A binder for this site has to solve a mixed chemical problem. The target offers a greasy strip (V81, V142, M145, P147), but basic residues (R82, K125, R143) and acidic ones (E78, E85) crowd around it. A good partner must bury hydrophobic surface without stranding charge or setting like charges against each other.

The target is a flavin reductase like domain-containing protein from Bacteria, and the binder is a nanobody. Structures and outcomes here are all computed; no laboratory measurement of affinity supports them. Each trial mutates the best design so far, called the incumbent.

Target sequence: MVSSDKITQKIAEIFGGNGMASVVEEAFARRFPEAVVLATTRSPEGKPNIITLGWWMRTSHKPPMVAISVAHKRFSYELLVRTGEFVLVIPPEEWADAAWLCGTKSGRDVDKFSQTGLKALNADKVSPPLIEGAVAQFECVVRAMVPTGDHTVFAGEVVAAHLGPSKPPLYSLNRSLKLGGVRAADR
Starting binder sequence: EVQLVESGGGLVQPGGSLRLSCAASDYSPNLFIMGWYRQAPGKGREFVAAISDQGVTAYADSVKGRFTISRDNSKNTVYLQMNSLRAEDTAVYYCAARGGRRGRSWYWGQGTQVTVSS

Backbone model:
């Protein structure tokens, strides 16, 4: 059995220079590809925002619910706490460049609809906009907020849903936000 | 009908502190989101801080590190501790709340004046 001092020194060497963070991130990177979504928000003053997320899941059938995990540093975090509404958007794979911009730029500083060319549409039940051309999208009202370290999980009830064109959805292919589609095996 | 009653405003010197309170009357269920907005003369209403019934908070950048929002769910009361006050914090402060988790209505208080001057 390896001594505890030797194990402790290995751990310190790995994690003392960001080693534990590096191993954890490498382990998470083994999960790719992962489905990518957009989330729209709108301030009470009427300004919309879009962020790109890989950290989402379906959480309930009755009522239909989804959850998104949003970093506290993102402008959309503030908007979600203030308003409790969002639209979850399933983008087609051809929106890869727009999704990259929405995942890397802050909506505090830029109008993401203008910069991406994505077209906002009025939603039926919530204030945040729909995006024209999405594969599918869900109007959500936040019912619970759970802090999880430097993120908060926002659980939203789906109060309306929309179908768009039947196109391949967007995936994240690696941890550096390489976005694209995935190959199906021919059978 | 939900009514929000603010208190704790007043005159204070720069660097001083104030604690605002806002109590909801005639509402038995917890309000989902409670918060504070402010409006200086000649300016639009701006967000200050918000807190959910589960203790999740958000702050405007201009007040981070100086203001602390908290709430007492048993009383449907929200507080704003304001430290290191500056002249630019002078405004009418409005309490705001969103109804229960299934509601989407917003309620507003009448406001309380905060004045920071020497």
């Amino acid at each position: 059995m390896v001594s505890s001092d030797k194990i402790t020194q290995k751990i310190a060497e790995i994690f003392g220079g960001n080693g534990m963070a590096s191993v954890v991130e490498e382990a998470f990177a083994r999960r790719f590809p992962e489905a990518v979504v957009l989330a729209t928000t709108r301030s009470p003053e009427g300004k919309p925002n879009i962020i790109t997320l890989g950290w989402w899941m379906r959480t309930s059938h009755k009522p239909p619910m989804v959850a998104i995990s949003v970093a506290h540093k993102r402008f959309s975090y503030e908007l979600l706490v203030r308003t409790g509404e969002f639209v979850l958007v399933i983008p087609p794979e051809e929106w890869a460049d727009a999704a990259w911009l929405c995942g890397t730029k802050s909506g505090r500083d830029v109008d993401k609809f203008s910069q991406t060319g994505l077209k906002a549409l009025n939603a039926d039940k919530v204030s945040p906009p729909l995006i024209e051309g999405a594969v599918a999208q869900f109007e959500c009202v936040v019912r619970a907020m759970v802090p999880t370290g430097d993120h908060t999980v926002f659980a939203g009830e789906v109060v309306a849903a929309h179908l768009g064109p039947s196109k391949p959805p967007l995936y994240s292919l690696n941890r550096s936000l390489k976005l694209g589609g995935v190959r199906a095996a021919d059978r | 009908e939900v009514q929000l009653v603010e208190s704790g405003g007043g005159l204070v010197q720069p660097g001083g502190s104030l604690r605002l309170s806002c109590a909801a009357s005639d509402y038995s269920p917890n309000l989902f989101i409670m918060g504070w907005y402010r409006q200086a003369p000649g300016k639009g209403r701006e967000f200050v801080a918000a807190i959910s019934d589960q203790g999740v908070t958000a702050y405007a950048d201009s007040v981070k590190g100086r203001f602390t929002i908290s709430r007492d769910n048993s009383k449907n009361t929200v507080y704003l501790q304001m430290n290191s006050l500056r002249a630019e914090d002078t405004a009418v402060y409005y309490c705001a709340a969103r109804g229960g988790r299934r509601g989407r209505s917003w309620y507003w208080g009448q406001g309380t004046q905060v004045t920071v001057s020497s």

In the starting model, binder CDR1 and CDR2 cover the greasy strip, while CDR3 handles much of the charged rim.

Q: Does S52G/V56P/R98A/W106V impair binding of this binder to the target?

A: Yes, binding is predicted to be impaired, by a large margin, so the incumbent stays. In CDR2, S52 packs on target M145 and V56 on Y77, M145 and P147. In CDR3, the R98 side chain hydrogen-bonds to the backbone of T83 and G84, and W106 packs on R82. The variant has no reliable modelled pose, so its own contacts can't be read. A likely factor is the smaller side chains at 98 and 106, which offer less to hold on with.

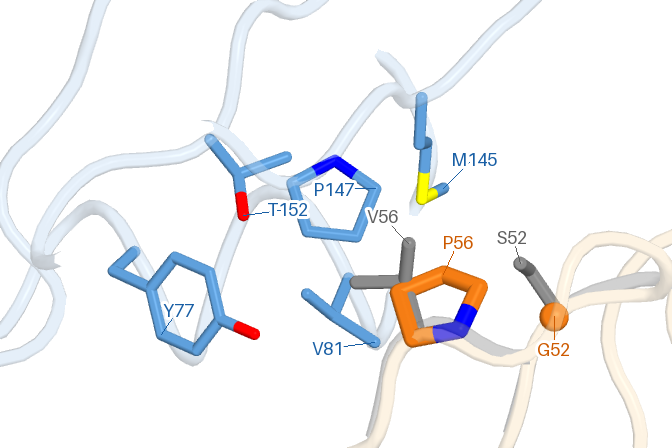
Binder mutations V56P and S52G near target Y77, V81, M145, P147 and T152, laid onto the earlier pose, with old side chains gray, new ones orange and target residues blue. In every panel, a dashed line is a polar contact in that particular model; the discussion ignores those that don't recur across predictions.

Q: True or false: F32L/S52I/Q54V/T57L would cost the binder some of its binding to the target.

A: True; a large loss is predicted, and the incumbent stays. F32 in CDR1 packs on target V142, R143 and M145. Q54 packs on A144 and its side chain hydrogen-bonds to the backbone of M145, while T57 uses its own backbone to reach Y77. No dependable pose emerges for the variant. Valine at 54 can't form a side-chain hydrogen bond, which probably hurts, though four mutations share the blame.

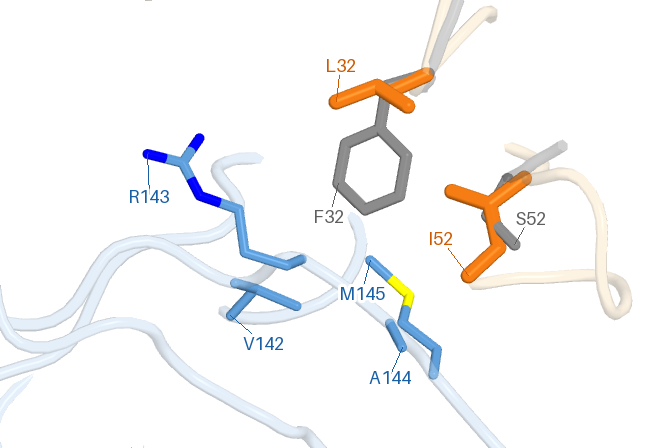
Binder mutations F32L and S52I near target V142, R143, A144 and M145, laid onto the earlier pose.

Q: If it isn't too much trouble, could you let me know whether S52Y/Y59F/R102Q/W106F is likely to hurt the interaction with the target?

A: Yes, it is expected to hurt it badly, and the incumbent stays. R102 in CDR3 has a mixed role: it pairs with target E157 but sits close to the like-charged R143. Y59 only grazes E78. S52 and W106 lose their original side chains too, and the model can't place the result with confidence. Glutamine at 102 gives up the charge that pairs with E157, a plausible part of the cost.

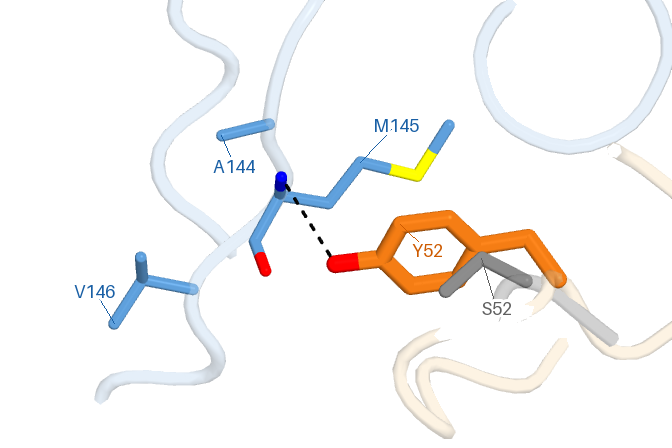
Binder mutation S52Y near target A144, M145 and V146.

Q: Does the R98S/R104W variant bind the target more tightly than the incumbent does?

A: No, much less tightly, according to the prediction; the incumbent stays. R104 in CDR3 forms a salt bridge with target E85, and its side chain also hydrogen-bonds to the backbone of K125. R98 holds the backbone of T83 and G84. The variant's pose is unreliable. Both mutations remove positive charge near an acidic residue, which probably matters, but the trial can't say which weighs more.

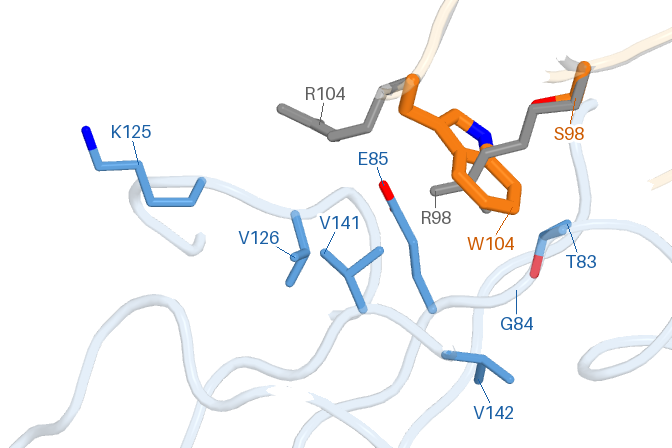
Binder mutations R104W and R98S near target T83, G84, E85, K125, V126, V141 and V142, laid onto the earlier pose.

Q: Does I33V/G103A impair binding of this binder to the target?

A: No; binding is predicted to be left about intact. With no clear gain, the mutations aren't carried forward. I33 in CDR1 packs on target R82 and T83, whereas V33 makes only slight contact with V81 and M145. Position 103 has no steady contact either way. Elsewhere, binder D61 gains a salt bridge with R108, which may offset the smaller valine's weaker packing.

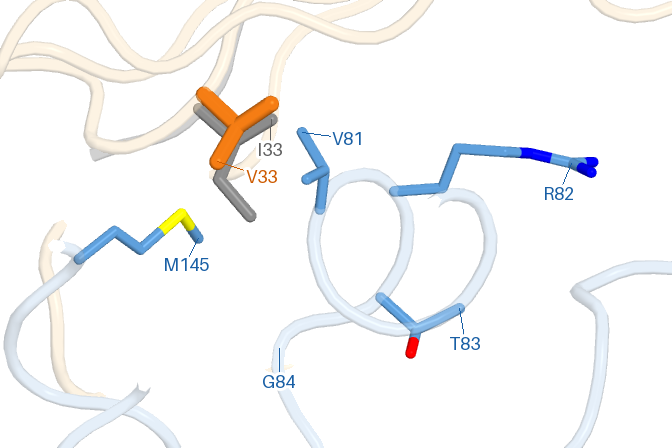
Binder mutation I33V near target V81, R82, T83, G84 and M145.

Q: True or false: T57L/R98Y/R102K/G103S would cost the binder some of its binding to the target.

A: True, a plain loss is predicted, and the incumbent stays. The R98 side chain gives up its hold on the backbone of target T83 and G84, and the variant's new contacts can't be trusted. R102K keeps the positive charge, so charge at 102 alone doesn't explain the loss. Replacing charged R98 with neutral tyrosine may contribute.

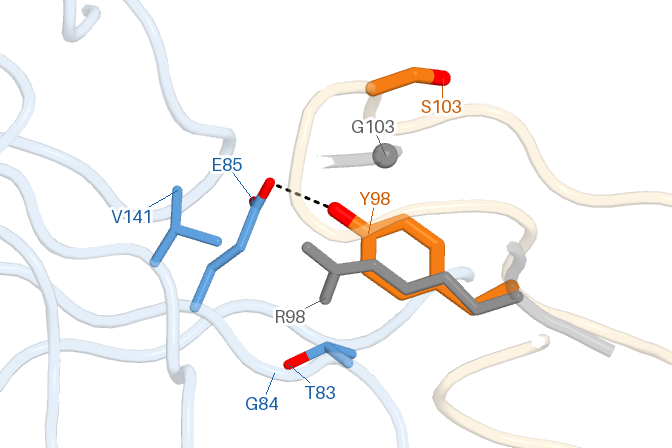
Binder mutations R98Y and G103S near target T83, G84, E85 and V141.

Q: If it isn't too much trouble, could you let me know whether F32L/S52Y/Q54N/R102Q is likely to hurt the interaction with the target?

A: Yes, it likely hurts it a great deal, as modelled, and the incumbent stays. F32 covers target V142, R143 and M145, S52 touches M145, and Q54 packs on A144 while hydrogen-bonding to the backbone of M145. The variant can't be placed reliably. Asparagine at 54 is polar but shorter than glutamine, so it may reach less well; the bundle leaves that unproven.

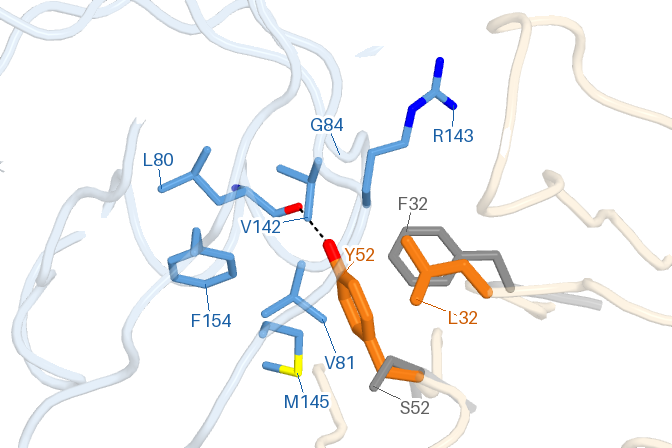
Binder mutations F32L and S52Y near target L80, V81, G84, V142, R143, M145 and F154.

Q: Does the R98K/G100R/R102A variant bind the target more tightly than the incumbent does?

A: Yes, much more tightly, by prediction, and all three mutations are carried forward. K98 now packs on target T83 and forms a salt bridge with E85. R100 hydrogen-bonds to R143 through its own backbone, although its charge sits near R143's. A102 drops the pairing with E157 but packs on K125, and G103 gains backbone hydrogen bonds to E85 and K125. The new charge pairing at E85 probably helps, but the three can't be credited separately.

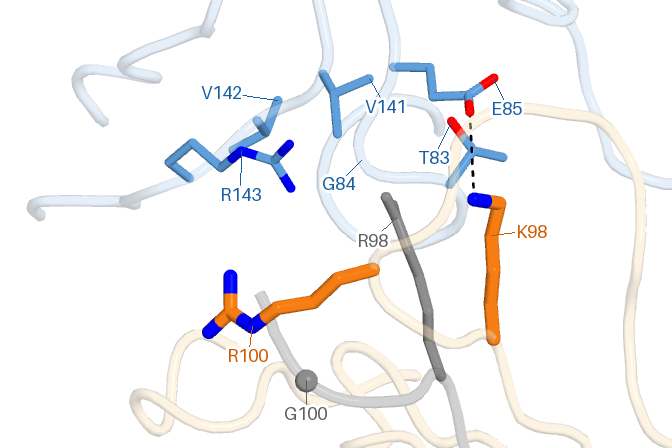
Binder mutations R98K and G100R near target T83, G84, E85, V141, V142 and R143.

Q: Does V56F/A58G impair binding of this binder to the target?

A: Yes, binding is predicted to be severely impaired, so the incumbent stays. In CDR2, V56 packs on target M145 and P147, and A58 on V81. The variant's pose is too uncertain to show replacement contacts. Bulky phenylalanine may not fit where valine did, while glycine removes A58's side chain; either could be at fault.

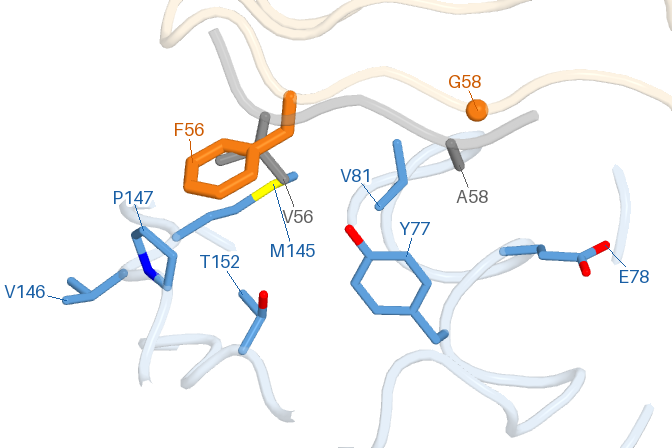
Binder mutations V56F and A58G near target Y77, E78, V81, M145, V146, P147 and T152.

Q: True or false: A50N/A58T/R100K/R104I would cost the binder some of its binding to the target.

A: True, a large loss is predicted, and the incumbent stays. A50 packs on target R82 and A58 on V81. R100 bonds to R143 through its backbone, and R104 now packs on R42 and S127, with a side-chain hydrogen bond to S127. No trustworthy pose replaces these. Isoleucine can't make that bond, one possible reason among four mutations.

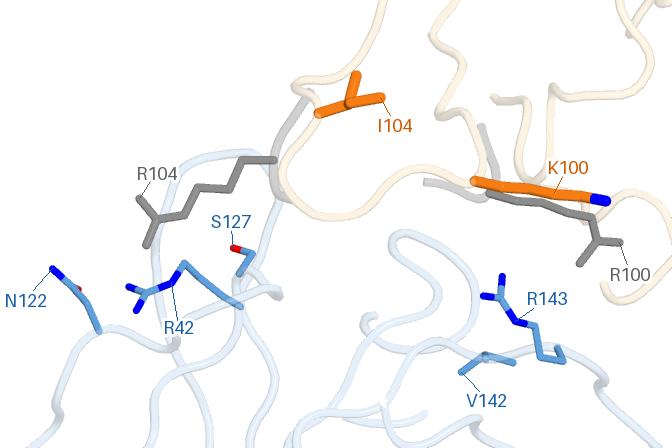
Binder mutations R104I and R100K near target R42, N122, S127, V142 and R143, laid onto the earlier pose.

Q: If it isn't too much trouble, could you let me know whether I33R/S52A is likely to hurt the interaction with the target?

A: Yes, a plain loss is expected, and the incumbent stays. R33 still packs on target R82 and T83 and adds G84, while A52 keeps S52's contact with M145. But Q54 loses both A144 and its hydrogen bond to M145's backbone. Arginine at 33 also places positive charge beside R82, which is probably unfavorable.

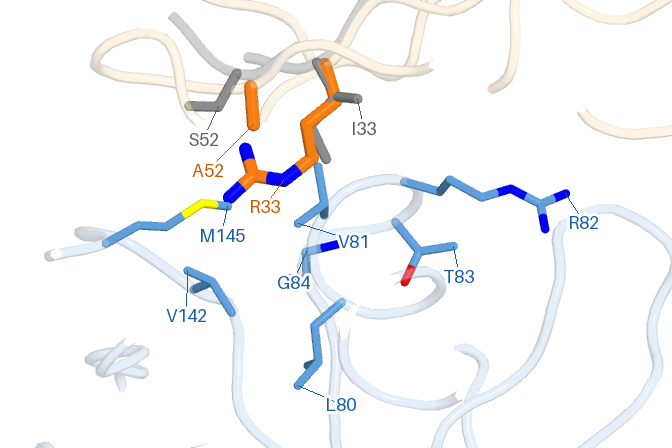
Binder mutations I33R and S52A near target L80, V81, R82, T83, G84, V142 and M145.

Q: Does the S52A/Q54D/T57V variant bind the target more tightly than the incumbent does?

A: No, it is predicted to bind less tightly, and the incumbent stays. A52 still packs on target M145, and V57 keeps the backbone hydrogen bond to Y77. D54 retains the side-chain bond to M145's backbone but no longer packs on A144, perhaps because aspartate is shorter than glutamine.

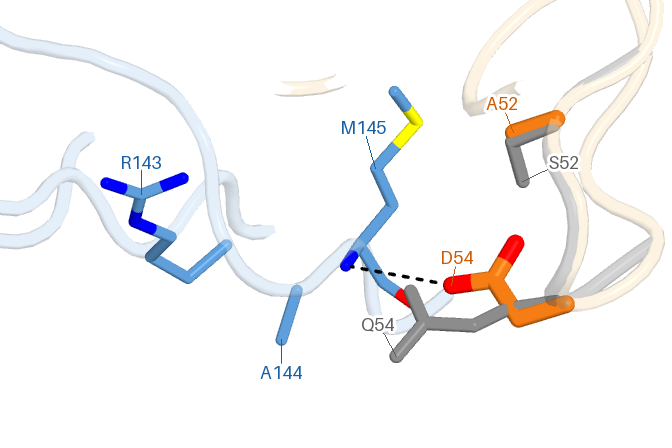
Binder mutations Q54D and S52A near target R143, A144 and M145.

Q: Does R101T/W106Y impair binding of this binder to the target?

A: No, it is predicted to improve binding, and both mutations are carried forward. Position 101 only brushes target E85 before and after. W106 packs on P44, R82 and T83; Y106 keeps P44 and T83 and adds side-chain hydrogen bonds to the backbone of R82 and T83. Tyrosine's combination of an aromatic ring and a polar hydroxyl likely suits this spot.

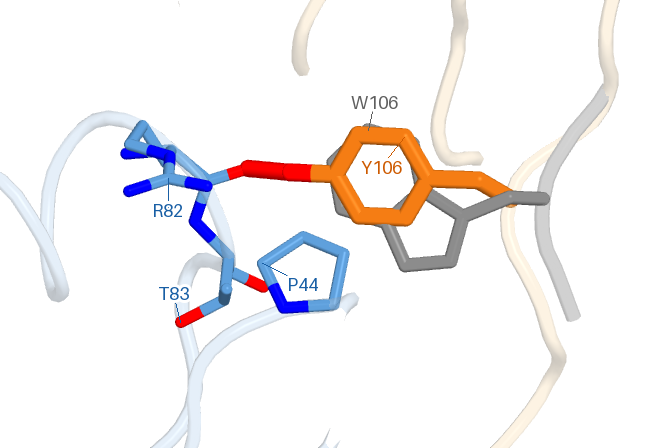
Binder mutation W106Y near target P44, R82 and T83.

Q: True or false: F32Y/D53N/Q54E/R104G would cost the binder some of its binding to the target.

A: False; a gain is predicted, and all four mutations are carried forward. Y32 still packs on target V142 and M145, and E54 keeps Q54's contacts with A144 and M145. Position 53 touches nothing steadily. R104 has no steady contact by now, and G104 merely grazes E85. R100's side chain gains a hydrogen bond to R143's backbone, which may help; otherwise the contacts say little about why.

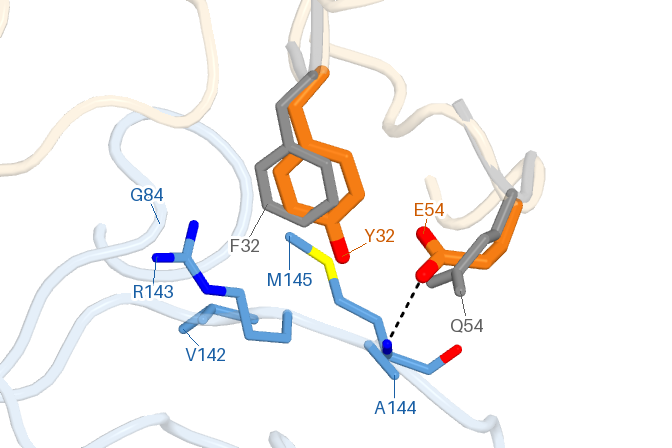
Binder mutations F32Y and Q54E near target G84, V142, R143, A144 and M145.

Q: If it isn't too much trouble, could you let me know whether A50Q/A58P/K98N/Y106W is likely to hurt the interaction with the target?

A: Yes, it likely hurts it severely, in the model's view, and the incumbent stays. A50 packs on target R82, A58 on E78 and V81, and Y106 on P44 and T83. K98 pairs with E85 and hydrogen-bonds to T83's backbone. The variant has no credible pose. Neutral asparagine can't form K98's salt bridge, a probable but not isolated cost.

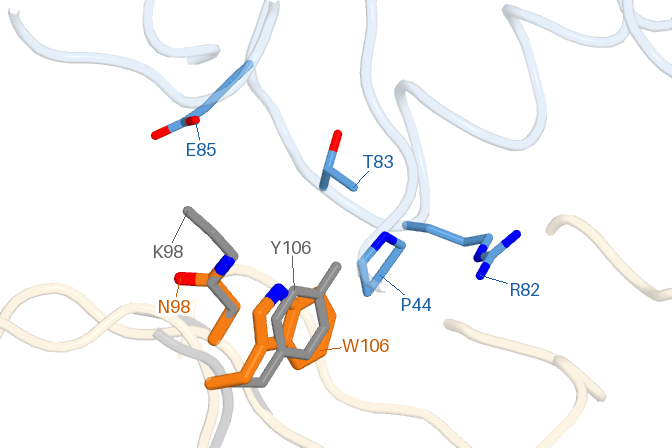
Binder mutations Y106W and K98N near target P44, R82, T83 and E85, laid onto the earlier pose.

Q: Does the A58M/R100K variant bind the target more tightly than the incumbent does?

A: No, less tightly, by prediction, and the incumbent stays. M58 adds target Y77 to A58's contacts with E78 and V81, and Y32 gains hydrogen bonds to the backbone of A144 and M145. Against that, F47 loses E78, Y106 loses T83, and K100 keeps only its backbone bond to R143. The larger methionine may disturb its neighbors.

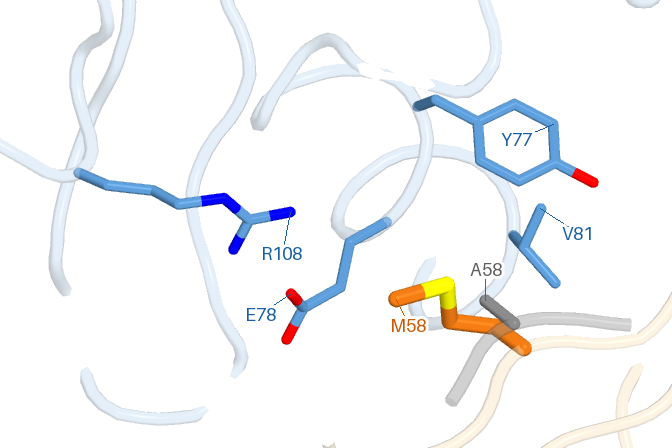
Binder mutation A58M near target Y77, E78, V81 and R108.

Q: Does S52N/K98R impair binding of this binder to the target?

A: Yes, binding is predicted to be impaired, and the incumbent stays. N52 still packs on target M145. R98 keeps the salt bridge with E85 and the bond to T83's backbone, but trades packing on T83 for packing on E85. Elsewhere, I33 loses V81, E54 its bond to M145's backbone, and A58 its contact with E78. Charge is unchanged at 98, so it can't explain the loss.

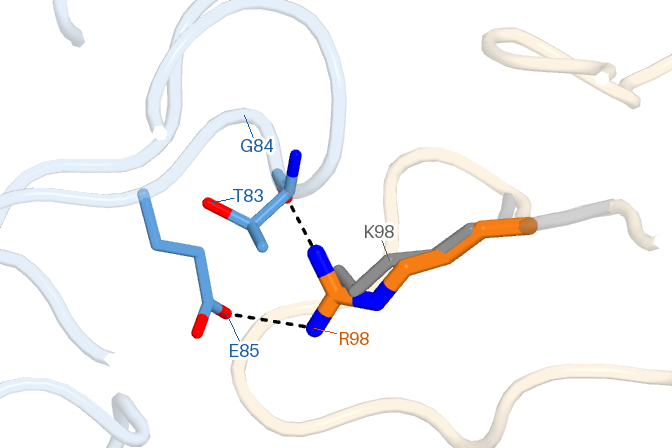
Binder mutation K98R near target T83, G84 and E85.

Q: True or false: Y59G/A102T/Y106Q would cost the binder some of its binding to the target.

A: True, a loss is predicted, and the incumbent stays. T102 keeps target K125 and adds V141 and V159, while position 59 only grazes E78 either way. Q106, however, has no steady contact, giving up P44, T83 and the bond to R82's backbone. Losing the aromatic ring at 106 is the likeliest reason.

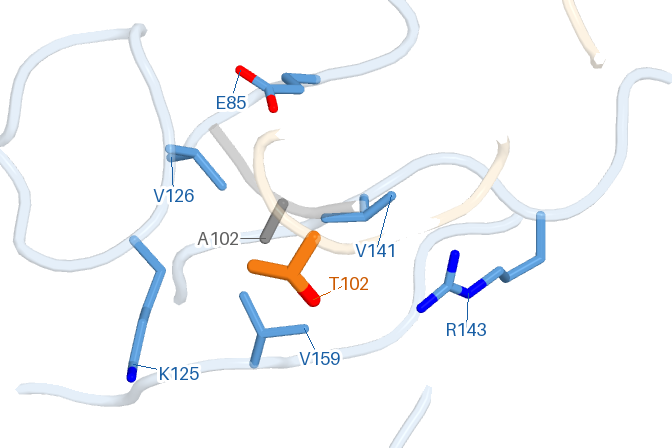
Binder mutation A102T near target E85, K125, V126, V141, R143 and V159.

The overall best is therefore the incumbent formed by F32Y/D53N/Q54E/R104G on top of the two earlier gains. It is predicted to bind far better than the starting design.

Final binder sequence: EVQLVESGGGLVQPGGSLRLSCAASDYSPNLYIMGWYRQAPGKGREFVAAISNEGVTAYADSVKGRFTISRDNSKNTVYLQMNSLRAEDTAVYYCAAKGRTAGGSYYWGQGTQVTVSS

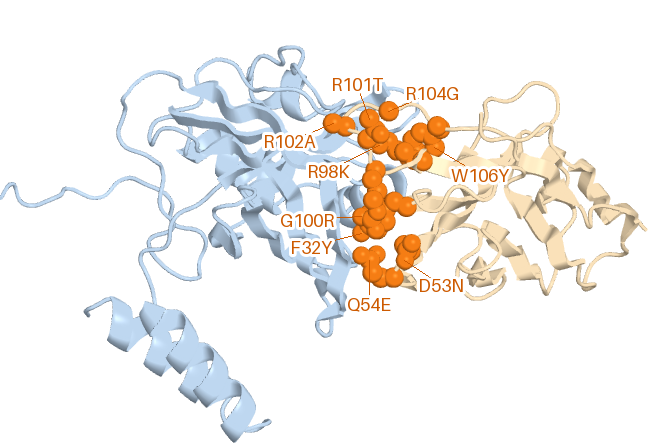
The whole final complex, with the target pale blue, the binder pale orange and side chains that differ from the start shown as orange spheres.

What does this target want from a binder? Over the greasy strip, the predictions favor an aromatic residue at 32, where both bundles with leucine fare worse, and medium-sized V56, since proline and phenylalanine both appear in losing sets. They favor small alanines at 50 and 58, and serine at 52, though no trial isolates these. At 33, isoleucine or valine seems acceptable, while arginine looks risky beside R82. At 54, the favored side chain is long and polar, glutamine or glutamate, reaching A144 and M145's backbone.

Around the charged rim, the predictions favor lysine at 98 to pair with E85, and arginine at 100 to hold R143's backbone. They favor tyrosine at 106, aromatic yet able to hydrogen-bond, and small A102 against K125. Position 104 depends on context: arginine pairs with E85 at first, but glycine is accepted once K98 has that role. The things to avoid are lost charge at 98, a lost ring at 106, and extra bulk at 56 or 58. Because most mutations were tested together, these are leanings, not rules.